The target is a DUF4136 domain-containing protein from Cytophagaceae.

Target sequence: MKQSFLLLVTLAVIGTACNPKSLVIHSGYAPNYTHLYNTYCIAFDPITAEDTTLQHDIITAEINRQMQVRGFQYTTQNPDMLVFYSLHPDKIKLNTYVKSYRYPEVDYVVDKAFLRKGTLLIQFQDTFMNKTVWQGYAARVSPEGFFDKKAIRTAARNVLLGYHTFSLTYQAQNRERSSF

Starting minibinder sequence: MYLFVDADGRWQVYHRRTRSITEIPEGPPGVERLRENGVWNPFGDDPDDPLSDRTRSYRYDFDFLFDELARQ

In silico complex, binder last:
Amino acid sequence: MKQSFLLLVTLAVIGTACNPKSLVIHSGYAPNYTHLYNTYCIAFDPITAEDTTLQHDIITAEINRQMQVRGFQYTTQNPDMLVFYSLHPDKIKLNTYVKSYRYPEVDYVVDKAFLRKGTLLIQFQDTFMNKTVWQGYAARVSPEGFFDKKAIRTAARNVLLGYHTFSLTYQAQNRERSSF
Amino acid sequence: MYLFVDADGRWQVYHRRTRSITEIPEGPPGVERLRENGVWNPFGDDPDDPLSDRTRSYRYDFDFLFDELARQ
Repeated sequence: MKQSFLLLVTLAVIGTACNPKSLVIHSGYAPNYTHLYNTYCIAFDPITAEDTTLQHDIITAEINRQMQVRGFQYTTQNPDMLVFYSLHPDKIKLNTYVKSYRYPEVDYVVDKAFLRKGTLLIQFQDTFMNKTVWQGYAARVSPEGFFDKKAIRTAARNVLLGYHTFSLTYQAQNRERSSF
Repeated sequence: MYLFVDADGRWQVYHRRTRSITEIPEGPPGVERLRENGVWNPFGDDPDDPLSDRTRSYRYDFDFLFDELARQ
């Protein structure tokens, strides 16, 4: 009686807790990169096979929010960075940097990630050297998640939380007097 | 050159050599043909940028795009 009721409640709680927290989030910086930036432009791939206008509005709003909080300014006039993003409903493979520990050194090696479910990929490219300086992705986005405003916004936010860099101007303006 | 859509939904071309972005107000002619042929890689195979290697590559008809930009 009480045991059966507790079992049913427990199953319901487990079921609801698994859905929104099952995304696979990864991000990383390119090694040996120390440049600082102030400006960016968002670049969405328009050649995808499907209409993504809704997803574009939601993802760009989240990118803008996260970048502006970090002190970056949006511009199409010679931006310091291009913020590329792409939606992959099908499986993809992409390169990542992973640490390789060889005593007494730490090195970075290129590894391939094989992502089977839907993926939101965000990549920052330096426009001075045209190199990818940071990459992040959210994988295992369900097909329903690609059409759900809250799910796609959450994926974009979680990816961008891995970008820990503030703009050059922001760092100069917010230098702490007593902390240094 | 890379064709993209910016935050405001406007069509842009990024010119890597000059680091400039040029708007295409009406969008590129034949974008549906580009979508049907569906291979885009804005980074290409750059041995100095391993993160540029992707499973998808896009090919643009640059001759047609260049002709349209020159008319604008």

All structures and effects on binding described here are computed, not measured.

The first design makes the substitution Leu51Gln in a binder loop, where the leucine nestles among target Asn95, Thr96, Tyr97, Thr132 and Gln135. The variant is predicted to bind less strongly than the starting sequence, which remains the parent sequence for further substitutions. It cannot be placed reliably on the target, but a polar amide may be a poor fit for this enclosed site.

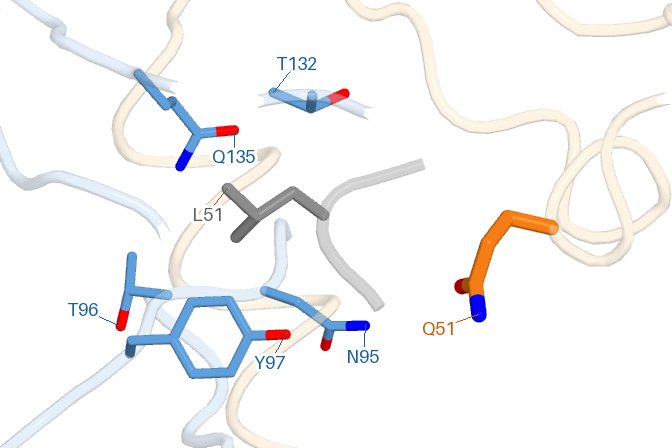
Leu51Gln laid onto the parent pose near target Asn95, Tyr97 and Thr132, with the old side chain gray, the new one orange and target residues blue. The close-ups each come from a single predicted structure, whose polar contacts are dashed; the text goes by what most predictions agree on, which may be fewer bonds.

The next design combines Asp6Tyr, Trp11Ala and Thr55Trp. In the parent, the Asp6 backbone hydrogen-bonds to target His56, Trp11 rests on target Pro46, and Thr55 meets target Lys93. Together these are expected to weaken binding greatly, and none is kept. No trustworthy pose emerges. Removing a ring from the proline or adding bulk at the other sites could be responsible.

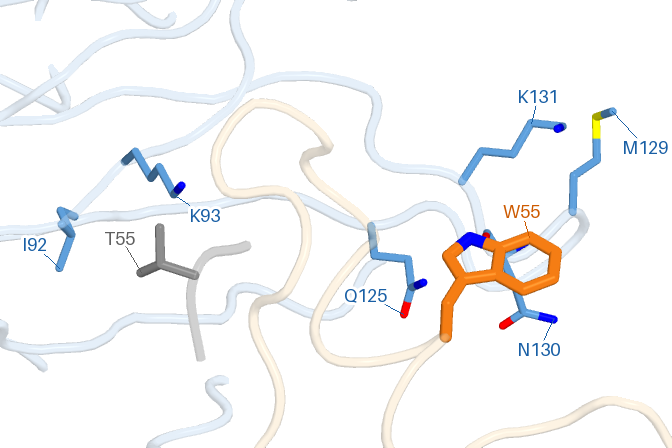
Thr55Trp laid onto the parent pose, with target Ile92, Lys93 and Lys131.

Phe43Met, Asp49Val and Arg54Lys all alter loop residues. Phe43 contacts target Phe84, Gln123 and Gln125, Asp49 hydrogen-bonds to target Thr132, and Arg54 grazes target Lys93 and Gln123. The variant shows poorer predicted binding and is dropped. Its placement is uncertain, though valine's inability to form side-chain hydrogen bonds is one plausible cost.

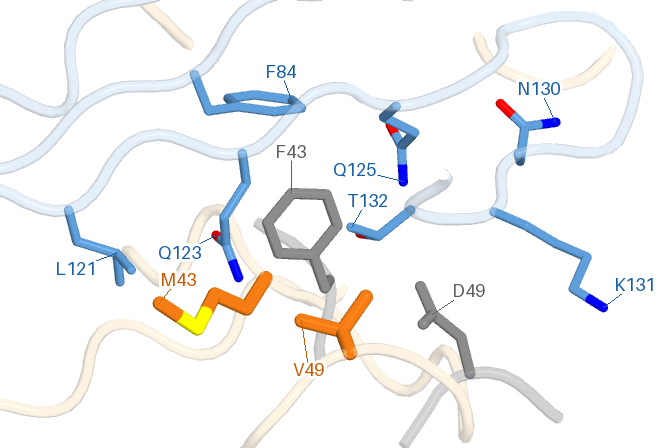
Phe43Met and Asp49Val, with target Phe84, Gln123, Gln125 and Thr132.

Tyr58Lys replaces a loop tyrosine that hydrogen-bonds to target Asp45 and leans on target Ile47. On evaluation, this binder is predicted to bind about as strongly as the parent sequence, which is retained. Lys58 finds no lasting partner, while binder Arg54 gains contact with target Gln123. The tyrosine's contacts seem dispensable or easily offset.

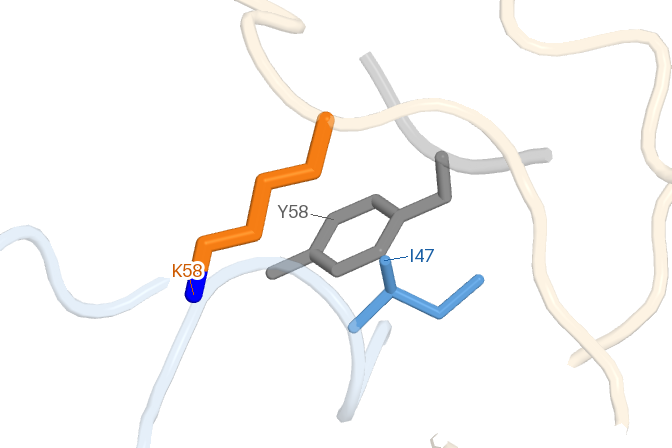
Tyr58Lys near target Ile47, with the parent binder laid onto the new pose.

Arg19Glu reverses a charge in the binder's third strand. The arginine lies against target Thr127 and Phe128, hydrogen-bonds to that threonine, and bonds through its backbone to target Asn78. The binder carrying Arg19Glu falls far short of the parent in modelled binding and is set aside. Its pose is unresolved, but the shorter glutamate probably loses the side-chain bonds and may be repelled by target Asp80.

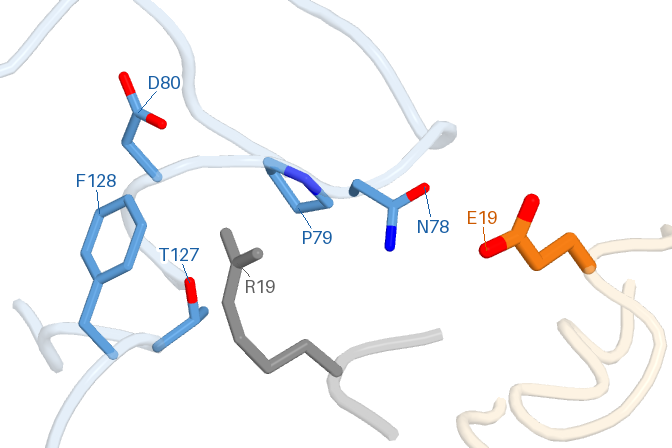
Arg19Glu laid onto the parent pose, with target Asn78, Asp80, Thr127 and Phe128.

Arg54Leu changes only the loop arginine that grazes target Lys93 and Gln123. Predicted affinity is similar, and the parent sequence stays. Leu54 just brushes target Gln123, suggesting that the positive charge here contributes little.

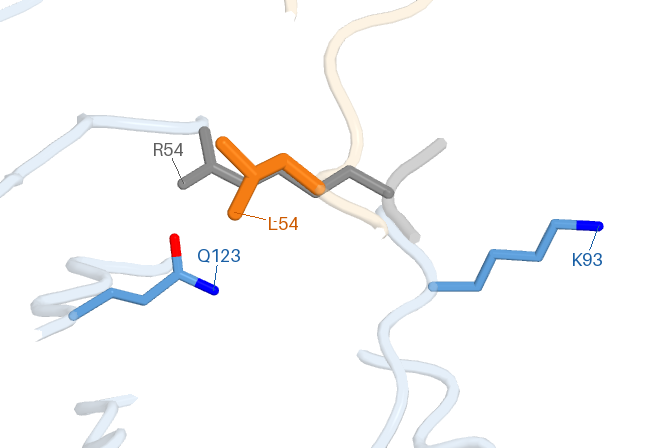
Arg54Leu beside target Lys93 and Gln123.

Ile21Leu moves a branch point in a third-strand side chain that sits against target Cys41, Thr76 and Pro79. The variant is predicted to bind more strongly, and it becomes the parent sequence. Leu21 keeps the same partners, and binder Phe4 gains contact with target Leu82. Leucine's shape may let the strands settle more closely on this largely nonpolar patch.

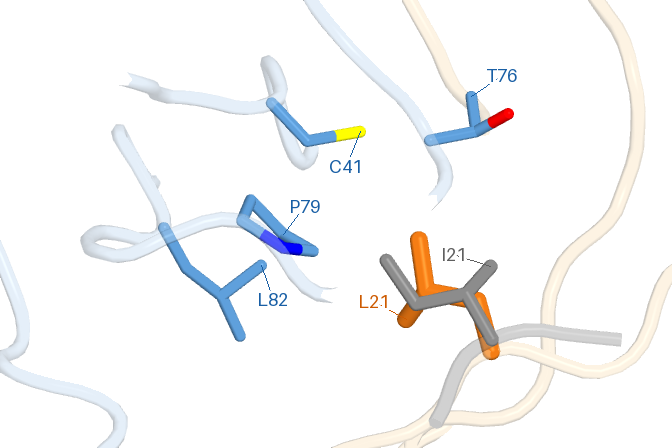
Ile21Leu among target Cys41, Thr76, Pro79 and Leu82.

Arg16Pro, Gly38Ala and Arg54Thr come next, all in loops. In the current parent, Arg16 contacts target Asn130, Gly38 has no stable target partner, and Arg54 touches target Leu121 and hydrogen-bonds to target Gln123. The combination is expected to improve binding, and all three are carried forward. Pro16 only skims target Asn130, Ala38 stays off the interface, and Thr54 keeps the contact with target Leu121. Binder Phe4 and Phe43 lose touch with target Leu82 and Phe84, respectively. These contacts do not explain the gain, although proline and alanine might stiffen the loops.

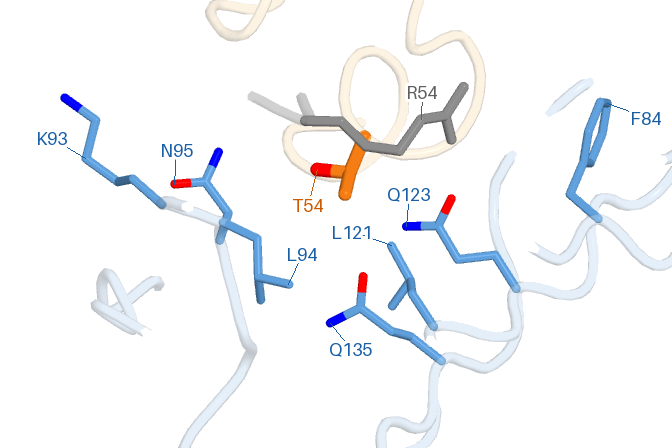
Arg54Thr, with target Lys93, Leu121 and Gln123.

Arg19Ile replaces the arginine beside target Thr127 and Phe128, which in this parent also forms a salt bridge with target Asp80. The variant shows poorer computed binding and is not kept. Ile19 still touches target Thr127 and Phe128, but the salt bridge and hydrogen bonds at this position disappear, and several contacts shift elsewhere. Taken with Arg19Glu, this suggests that the site rewards arginine's charge and hydrogen-bond donors beyond simple packing.

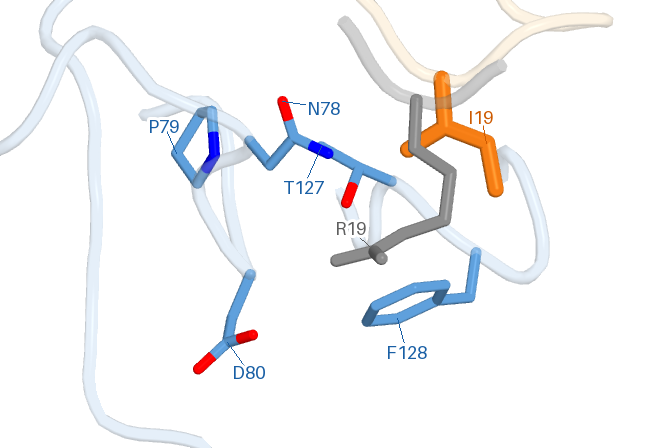
Arg19Ile, with target Asn78, Asp80, Thr127 and Phe128.

Another design joins Thr18Ser, Arg35Asn and Thr54Val. Thr18 lightly touches target Asn78, Arg35 reaches from a helix to target Ile47, and Thr54 meets target Leu121. This binder is predicted to bind far more weakly than the parent sequence, which stands. Ser18 and Val54 keep their predecessors' contacts, but Asn35 leaves target Ile47, which binder Arg33 now touches. Binder Ala7 and Leu51 also lose contact with target Thr60 and Asn95, respectively. Shortening residue 35 is a possible cause, though it is not tested alone.

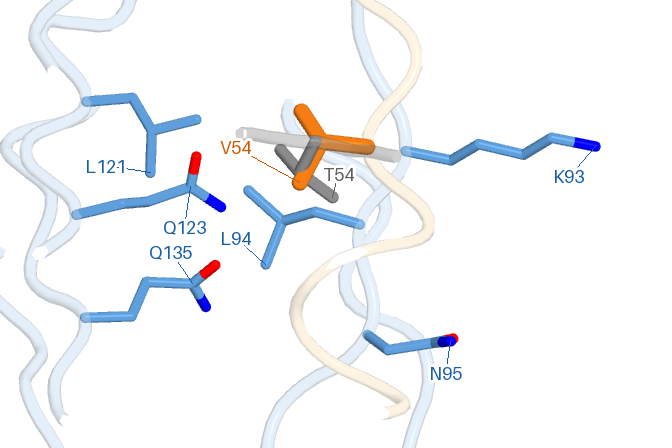
Thr54Val, with target Lys93, Asn95, Leu121 and Gln123.

Asp6Glu, Leu51Ile and Tyr58Asp are made together. The Asp6 backbone bonds to target His56, Leu51 fills the site around target Tyr97 and Thr132, and Tyr58 now scarcely reaches target Asp45. The binder carrying all three greatly underperforms the parent in predicted binding and is discarded. Without a dependable pose, the cause is open. Isoleucine's branching may fit poorly at position 51, or the new Asp58 may repel target Asp45.

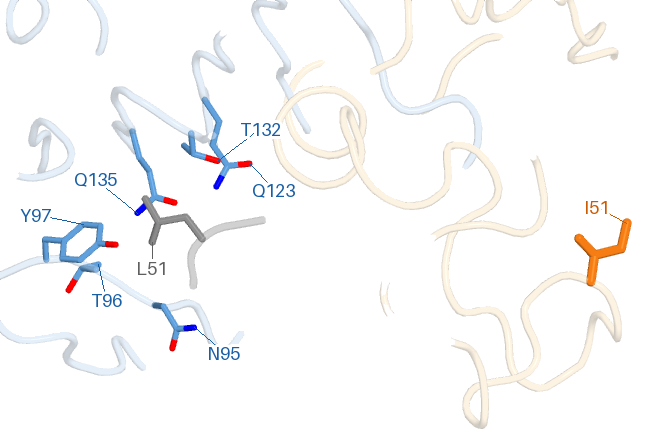
Leu51Ile laid onto the parent pose, with target Asn95, Tyr97, Thr132 and Gln135.

Asp49Ser shortens a loop residue that lies against target Lys131 and hydrogen-bonds to the backbone and side chain of target Thr132. Predicted affinity is lower, so the parent sequence is unchanged. Ser49 makes no persistent contact, and binder Leu51 slips away from target Asn95. Aspartate's reach and carboxylate probably help pin this loop to the target.

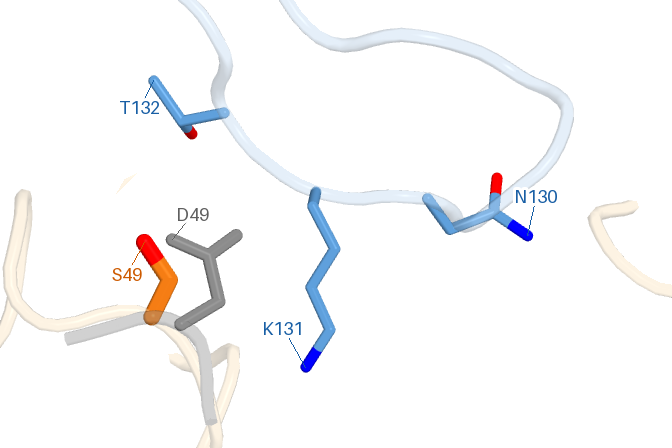
Asp49Ser beside target Asn130, Lys131 and Thr132.

Phe4Tyr adds a hydroxyl to a first-strand ring that rests on target Cys41 and Ala43. The variant is expected to bind much less strongly, and phenylalanine stays. No reliable complex is obtained. The hydroxyl may be crowded or buried without a partner, disturbing the neighboring backbone pairing of binder Val5 with target Phe44.

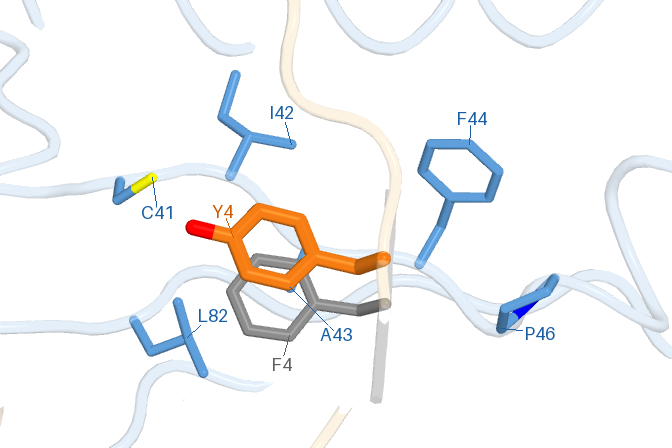
Phe4Tyr laid onto the parent pose, with target Cys41, Ala43, Phe44 and Leu82.

Trp11Phe is combined with the reversions Leu21Ile and Ala38Gly. Trp11 covers target Pro46, Leu21 contacts target Cys41, Thr76 and Pro79, and Ala38 has no regular target partner. The set is expected to weaken binding greatly and is not adopted. Phe11 and Ile21 keep those partners and Gly38 still has none, but contacts shift elsewhere, with binder Tyr2 losing its hold on target Gln125. Undoing Ile21Leu likely contributes, given its earlier effect alone, and the smaller ring and more flexible loop may add to the cost.

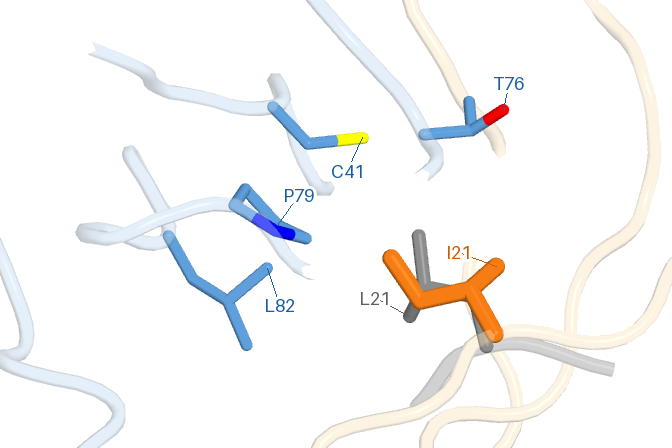
Leu21Ile among target Cys41, Thr76, Pro79 and Leu82.

Tyr14Phe removes the hydroxyl from a second-strand tyrosine that contacts target Leu82, Thr127 and Asn130 and hydrogen-bonds to the latter two. The variant shows better predicted binding and is kept. Phe14 gives up those bonds but stays against target Leu82 and Thr127. Binder Thr18 gains a backbone hydrogen bond to target Asn78, while binder Arg19 trades its bond to the backbone of target Thr127 for the backbones of target Asn78 and Pro79. Losing the hydroxyl may ease burial of the ring and let the arginine reposition.

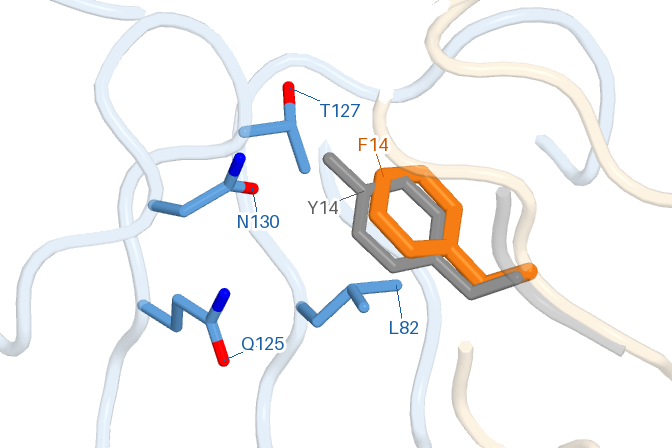
Tyr14Phe, with target Leu82, Gln125, Thr127 and Asn130.

This last design is the best overall. It carries Tyr14Phe, Arg16Pro, Ile21Leu, Gly38Ala and Arg54Thr, has a confidently modelled interface, and is predicted to bind far better than the starting sequence.

Final sequence: MYLFVDADGRWQVFHPRTRSLTEIPEGPPGVERLRENAVWNPFGDDPDDPLSDTTRSYRYDFDFLFDELARQ

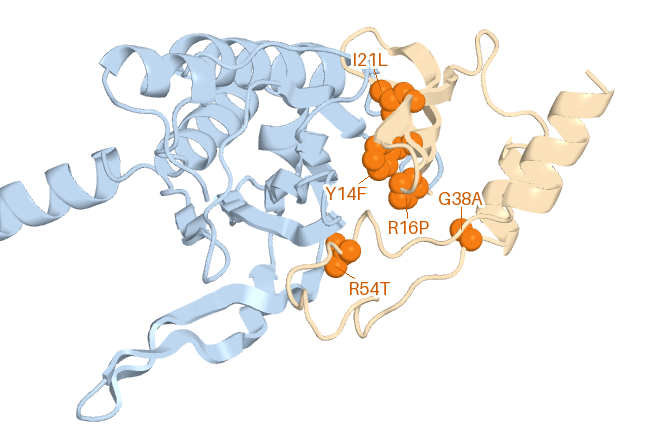
The final complex, with the target pale blue, the binder pale orange and side chains that differ from the start as orange spheres.

The predictions favor a binder that pairs a strand with the backbone of target Phe44 and covers the adjoining surface with well-fitted nonpolar side chains. On the binder, that means phenylalanine rather than tyrosine at positions 4 and 14, and leucine rather than isoleucine at 21. Leucine is also preferred to glutamine at 51, beside target Tyr97. The favored polar anchors are binder Arg19, facing target Asp80 and Thr127, and binder Asp49, bonded to target Thr132. Binder Trp11 and Arg35 are prudent to keep, though the evidence comes only from combined substitutions, while positions 54 and 58 tolerate the single changes tried. The predictions argue against adding polar groups to the nonpolar contacts, removing or reversing the charge at 19, and shortening the side chain at 49.